# A nanobody against a DUF3168 protein, residue by residue

Let us begin with a phenylalanine. It sat on a helix of our target, a DUF3168 domain-containing protein from Sphingomonadaceae, with a loop on one side and a largely hydrophobic face of strands on the other. Our binder was a nanobody of 117 residues. Every structure and every effect on binding described here came from a prediction model, and none from the laboratory.

The target sequence: MIAQAPIVARLLAAGFNHAEGVLEFAGLSEAPRVSPALFVVPERESAGANTLGAGAVDQKITEIFNVVVVVRTERRPGAVNEALGEAIGAVETALAGWMHPDASSHCQIAGGRLLSTDGQRVAWAMSFSVSRHFRKVSQ

The starting nanobody: EVQLVESGGGLVQPGGSLRLSCAASGGTISTSFVGWFRQAPGKEREFVAAIHAGLSSTAYADSVKGRFTISADNSKNTAYLQMNSLKPEDTAVYYCAKRNFIGPPDWGQGTLVTVSS

Numbering ran sequentially along each chain, with no antibody scheme. That phenylalanine was the target's Phe25, and the binder met it with Phe33 in CDR1 and with Arg99 and Phe101 in CDR3. The binder's Leu55 and Ile102 lay against the strands. At each step, mutations were made in the best design so far, which we will call the baseline.

## 1. Arg99Phe and Phe101Val

With Arg99Phe and Phe101Val together in CDR3, computed binding went down sharply. Arg99 had rested against the target's Phe25 and Leu28 and hydrogen-bonded to the backbone of Phe25, Leu28 and Glu30. Phe101 had covered the target's Phe25, Phe39, Val68 and Leu115.

The variant could not be placed reliably. A phenyl ring cannot donate those hydrogen bonds, and valine has little reach, so either mutation could have been responsible.

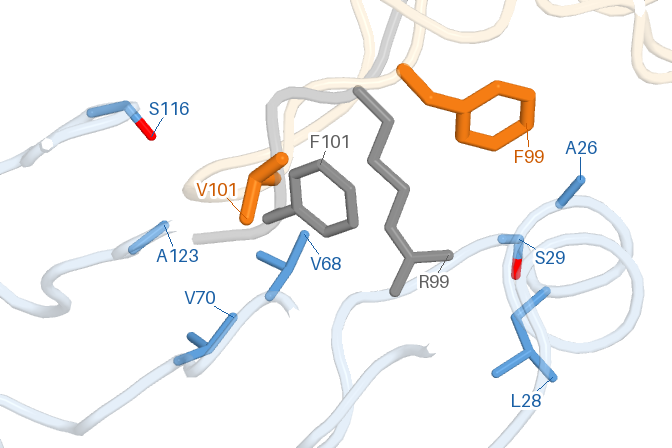
Arg99Phe and Phe101Val, with old side chains in gray, new ones in orange, and target residues including Leu28, Ser29 and Val68 in blue. Throughout, dashed lines are the polar contacts of just the one model drawn; the text counts only contacts that most of the models share.

## 2. Gly103Asn and Pro105Ala

Gly103Asn and Pro105Ala, further along CDR3, left computed binding about level. Asparagine, like the glycine before it, only grazed the target's Ala31 and Arg121, while alanine gave up the proline's contact with the target's Ser29. Both positions seemed peripheral, and the baseline stayed.

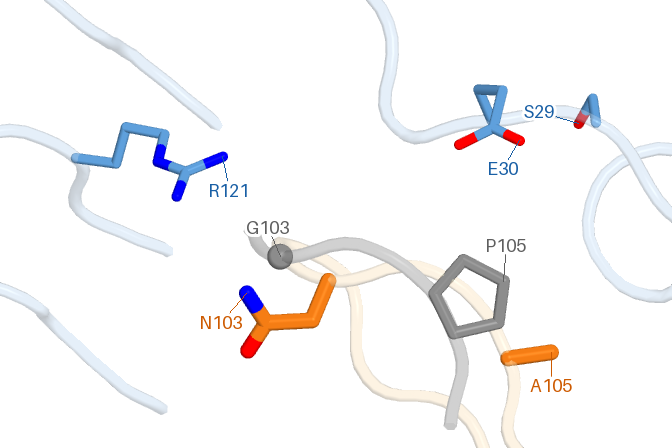
Gly103Asn and Pro105Ala with the target's Ser29, Glu30 and Arg121.

## 3. Ser57Tyr

Ser57Tyr, in CDR2, scored about the same as the baseline and was not kept. Serine had hydrogen-bonded to the backbone of the target's Pro42. Tyrosine bonded to the backbone of Leu23 instead and laid its ring against Val41 and Pro42.

Elsewhere, the binder's Thr31, Phe37 and His52 gained contacts, while Arg99, Phe101 and Ile102 each lost some hold. The gains and losses may have cancelled.

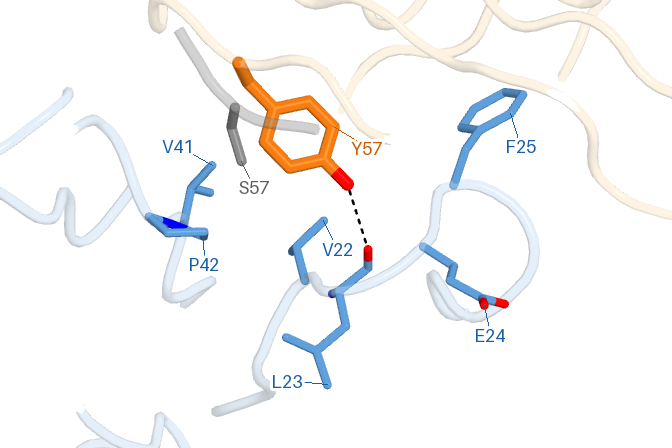
Ser57Tyr with the target's Leu23, Val41 and Pro42.

## 4. Phe101Leu

Phe101Leu was predicted to weaken binding. The model no longer settled on a pose, so there were no new contacts to inspect. Leucine is hydrophobic too, which suggested that the patch around the target's Phe39, Val68 and Leu115 also needed the size or flat shape of a ring.

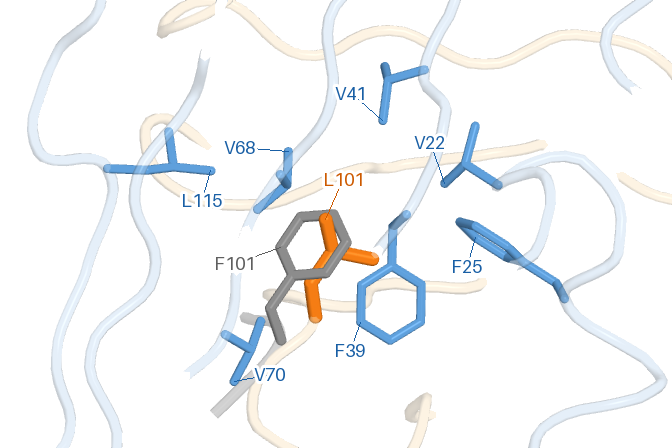
Phe101Leu with the target's Phe25, Phe39, Val68 and Leu115.

## 5. Phe33Asn and Ile102Asn

The pair Phe33Asn and Ile102Asn underperformed badly in silico. Phe33 had leaned on the target's Val22 and Phe25. Ile102 had lain along target residues Ser116 to Asp118 and Arg121 to Ala123, with a backbone hydrogen bond to Arg121.

No dependable complex emerged. Both mutations put a polar amide where a hydrocarbon had been, a likely cost that we could not divide between them.

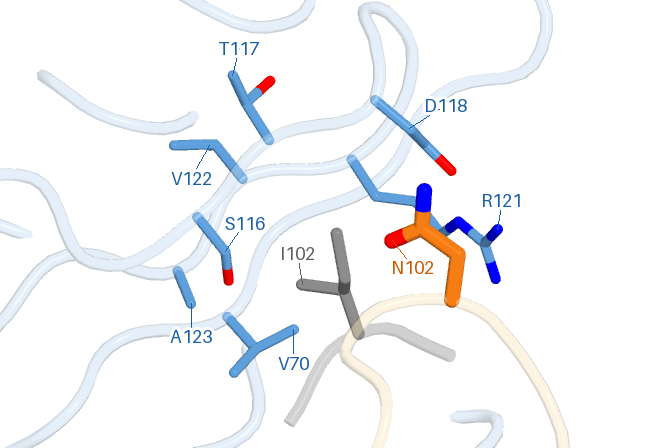
Ile102Asn, with the variant laid onto the earlier design's pose, near the target's Ser116, Arg121 and Ala123.

## 6. Phe33Asp and Pro105Ala

Combining Phe33Asp with Pro105Ala sent computed binding down, and the binder's placement became uncertain. Alanine at 105 had been tolerated in step 2, so suspicion fell on the aspartate. It would have brought a charge up to the target's nonpolar Val22 and Phe25, which could not compensate it for lost water.

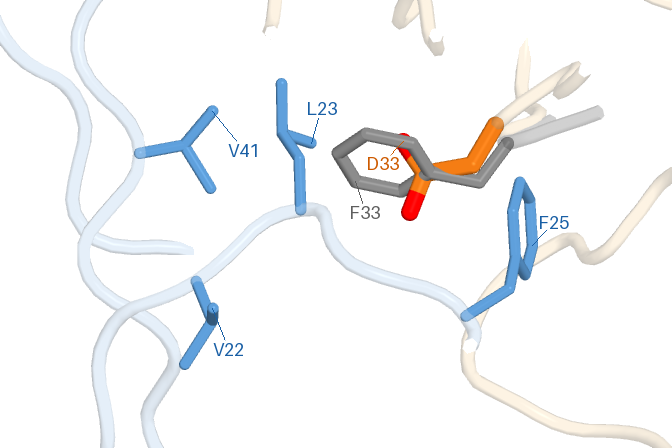
Phe33Asp with the target's Val22, Leu23, Phe25 and Val41.

## 7. Arg99Met

Arg99Met on its own was inferior by the score and gave no trustworthy pose. Methionine is long and flexible enough to lie against the target's Phe25 and Leu28, but it offers neither a charge nor a donor to the nearby backbone carbonyls. We could infer that this loop preferred a polar, positive tip.

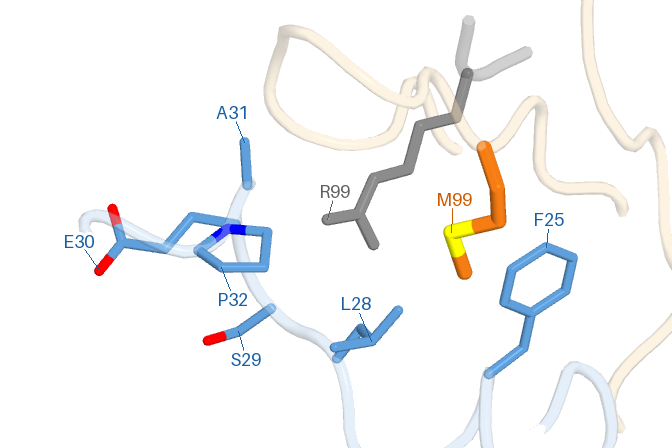
Arg99Met with the target's Phe25, Leu28, Ser29 and Glu30.

## 8. Phe101Ala

Phe101Ala was predicted to weaken binding greatly. Alanine removed the whole ring that had reached the target's Phe39, Val68 and Leu115, and the model found no convincing arrangement. Set beside the milder loss with leucine, this suggested that the cost grew as the side chain shrank.

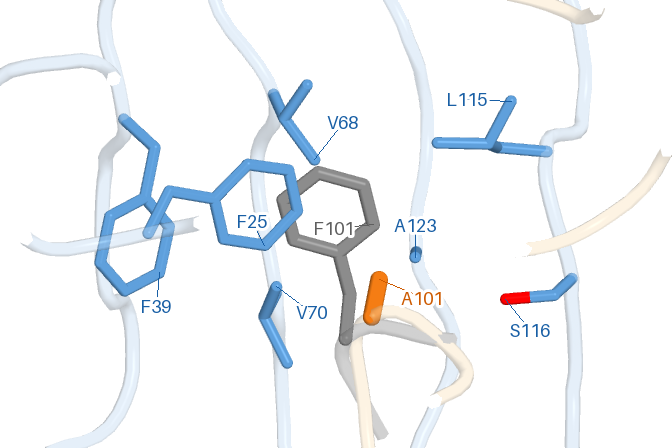
Phe101Ala with the target's Phe25, Phe39, Val68 and Leu115.

## 9. Leu55Tyr

Back in CDR2, Leu55Tyr underperformed the baseline in silico. Leucine had sat on the target's Val41, Asn66 and Leu115, whereas the tyrosine variant had no well-defined position. Either the larger ring or its hydroxyl might have been the obstacle.

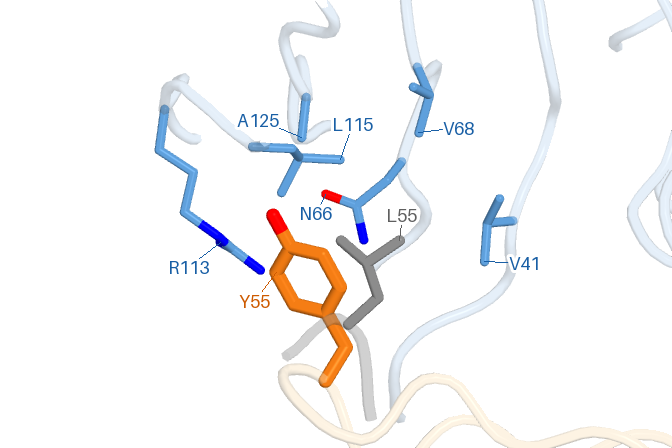
Leu55Tyr, with the variant laid onto the earlier design's pose, near the target's Val41, Asn66 and Leu115.

## 10. Leu55Phe

Leu55Phe made little difference to computed binding and was not carried forward. The ring kept the leucine's partners and added the target's Glu43, Val68 and Ala125. Meanwhile, hydrogen bonds disappeared between the binder's Gly54 and the target's Arg113, and between the binder's Arg99 and the target's Glu30.

So a ring could fit here, and the trouble with tyrosine had probably been its hydroxyl.

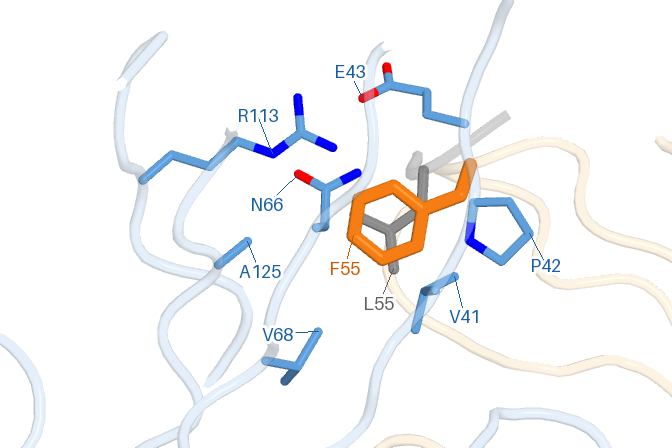
Leu55Phe with the target's Val41, Glu43, Asn66, Val68 and Ala125.

## 11. Gly103Leu

Gly103Leu neither raised nor lowered the score appreciably. Leucine merely brushed the target's Arg121. The binder's Arg99 gained a hydrogen bond to the backbone of the target's Ser29, and its Trp107 reached Leu28, with no net benefit. Position 103 again seemed to lie on the rim, and glycine stayed.

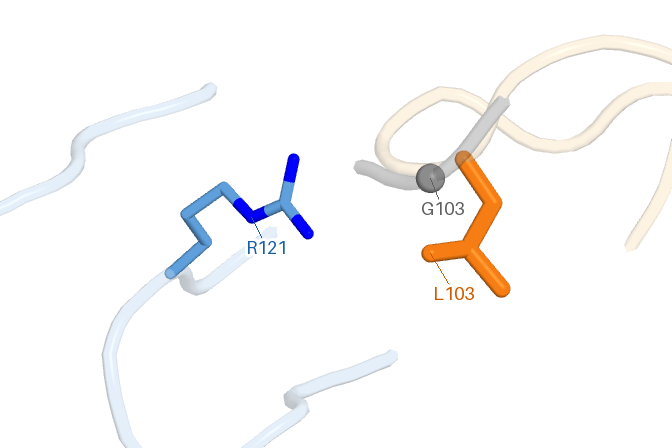
Gly103Leu with the target's Arg121.

## 12. Arg99Met and Ile102Asn

When Arg99Met was paired with Ile102Asn, computed binding fell steeply, and no reliable pose remained. Methionine alone had done less damage in step 7, so the asparagine appeared to add a cost of its own. It probably could not replace the isoleucine's nonpolar contact with the strands around the target's Thr117 and Ala123.

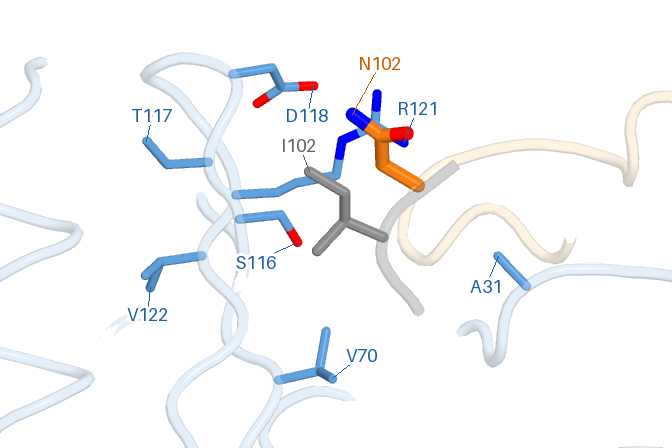
Ile102Asn, with the variant laid onto the earlier design's pose, near the target's Thr117, Arg121 and Val122.

## 13. Arg99Lys and Ile102Phe

Arg99Lys with Ile102Phe outperformed the baseline by a wide margin in silico, and the pair was carried forward. Lysine stayed against the target's Phe25 and Leu28, though without the arginine's hydrogen bonds. Phenylalanine retained the isoleucine's contacts, including the backbone bond to Arg121, and extended to the target's Val70. The binder's Thr31, His52 and Leu55 also gained contacts with Ser116, Leu115 and Val68, respectively.

Fuller coverage of the strands was a plausible reason, but neither mutation was tried alone. The arginine's hydrogen bonds were dispensable in this pairing, so what methionine had lacked may have been the positive charge.

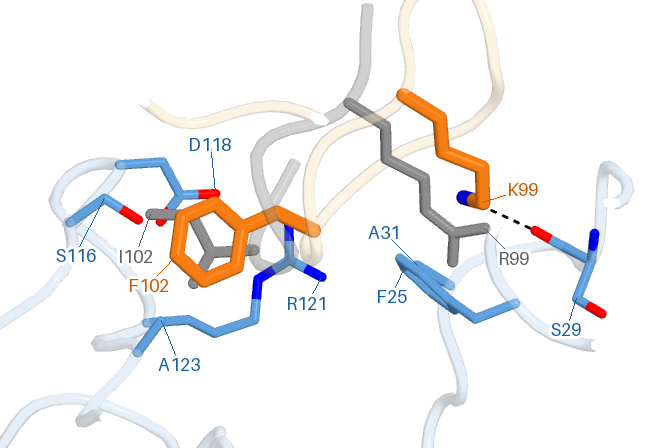
Arg99Lys and Ile102Phe with the target's Phe25, Ser29, Ser116, Arg121 and Ala123.

## 14. Ser57Tyr

Made in the new baseline, Ser57Tyr was predicted to strengthen binding, and it was kept. The serine's hydrogen bond to the target's Pro42 gave way to a ring resting on Val41 and Pro42, while the binder's Phe33 lost touch with Val41.

In step 3 this mutation had been neutral and had come with losses in CDR3. Those did not recur, perhaps because the revised loop sat more securely.

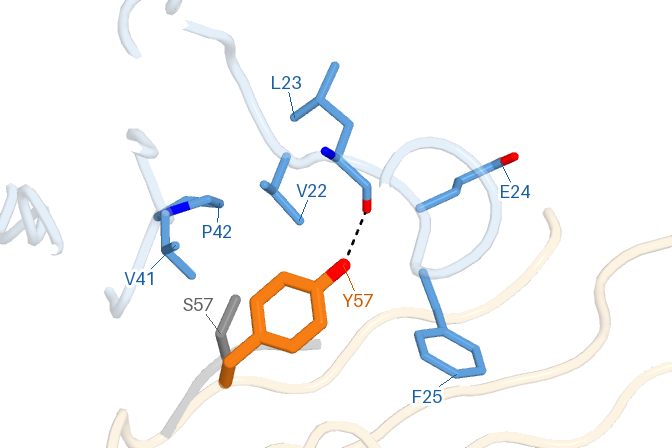
Ser57Tyr with the target's Glu24, Phe25, Val41 and Pro42.

## 15. Phe33His

Phe33His proved far inferior by the score. Histidine still met the target's Phe25 but lost Val22. That small change in contacts hardly explained so large a drop. However, all the replacements tried here were smaller and more polar than phenylalanine, which pointed to a need for a fully nonpolar ring.

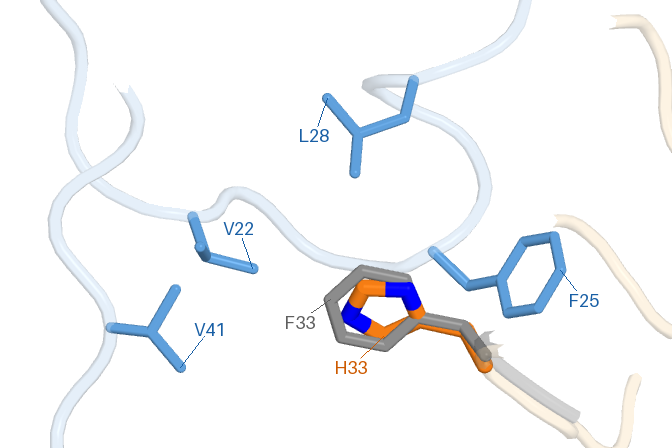
Phe33His with the target's Val22, Phe25, Leu28 and Val41.

## 16. Lys98Val

After Lys98Val, at the base of CDR3, computed binding held steady. Both side chains only skimmed the target's Phe25, and the binder's Ala50 lost its contact with that ring. The charge at 98 seemed to matter little, and the baseline was unchanged.

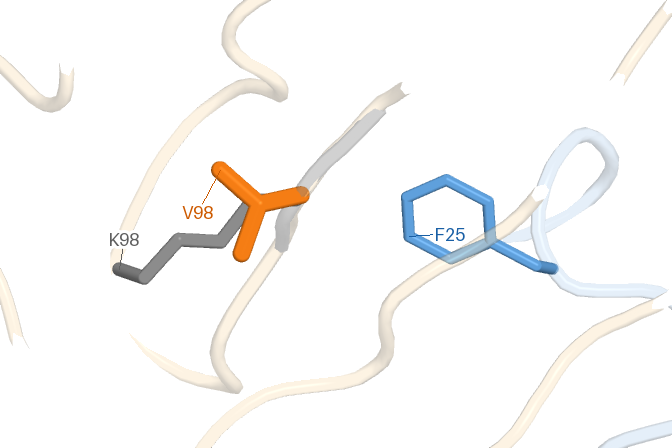
Lys98Val with the target's Phe25.

## 17. Ser30Arg and Asn100Thr

Ser30Arg in CDR1 and Asn100Thr in CDR3 together performed on a par with the baseline in silico and were not kept. Neither position touched the target consistently, before or after. The binder's Lys99 gained a hydrogen bond to the backbone of the target's Ser29, while its Ala50 came away from Phe25.

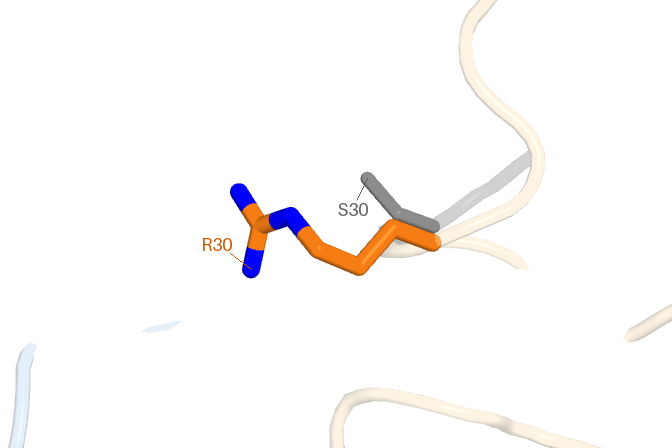
Ser30Arg, with no target residue close enough to be drawn.

## What this target wanted

The best design came from step 14 and carried Ser57Tyr, Arg99Lys and Ile102Phe. It was far superior to the start by the score, although the model was only moderately confident of its interface.

The final nanobody: EVQLVESGGGLVQPGGSLRLSCAASGGTISTSFVGWFRQAPGKEREFVAAIHAGLSYTAYADSVKGRFTISADNSKNTAYLQMNSLKPEDTAVYYCAKKNFFGPPDWGQGTLVTVSS

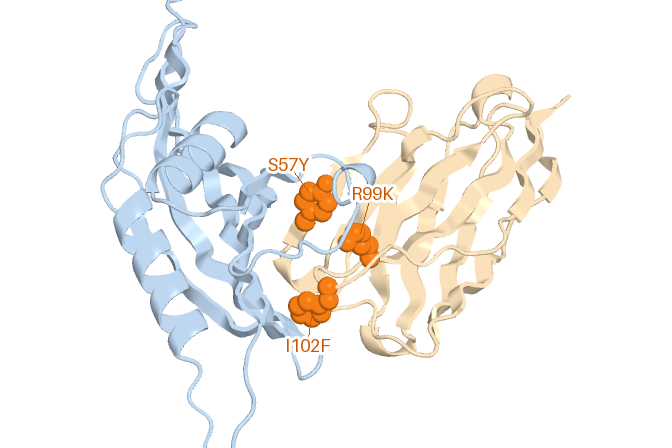
The whole final complex, with the target in pale blue, the binder in pale orange, and side chains that differ from the start as orange spheres.

So what should we take away? The predictions favored a binder that surrounded the target's Phe25 and covered the neighboring strands with nonpolar rings. They favored phenylalanine at binder position 33, against Val22 and Phe25, and at 101, over Phe39, Val68, Val70 and Leu115. They also favored phenylalanine at 102, with its backbone bonded to Arg121, together with a long, positive lysine at 99. With that pair in place, tyrosine at 57 helped, lying across Val41 and Pro42. Position 55 accepted leucine or phenylalanine.

The predictions argued against polar residues at 33 and 102, smaller side chains at 101, uncharged ones at 99, and tyrosine at 55. The mutations tried at 30, 98, 100, 103 and 105, on or beyond the rim, offered no computed gain.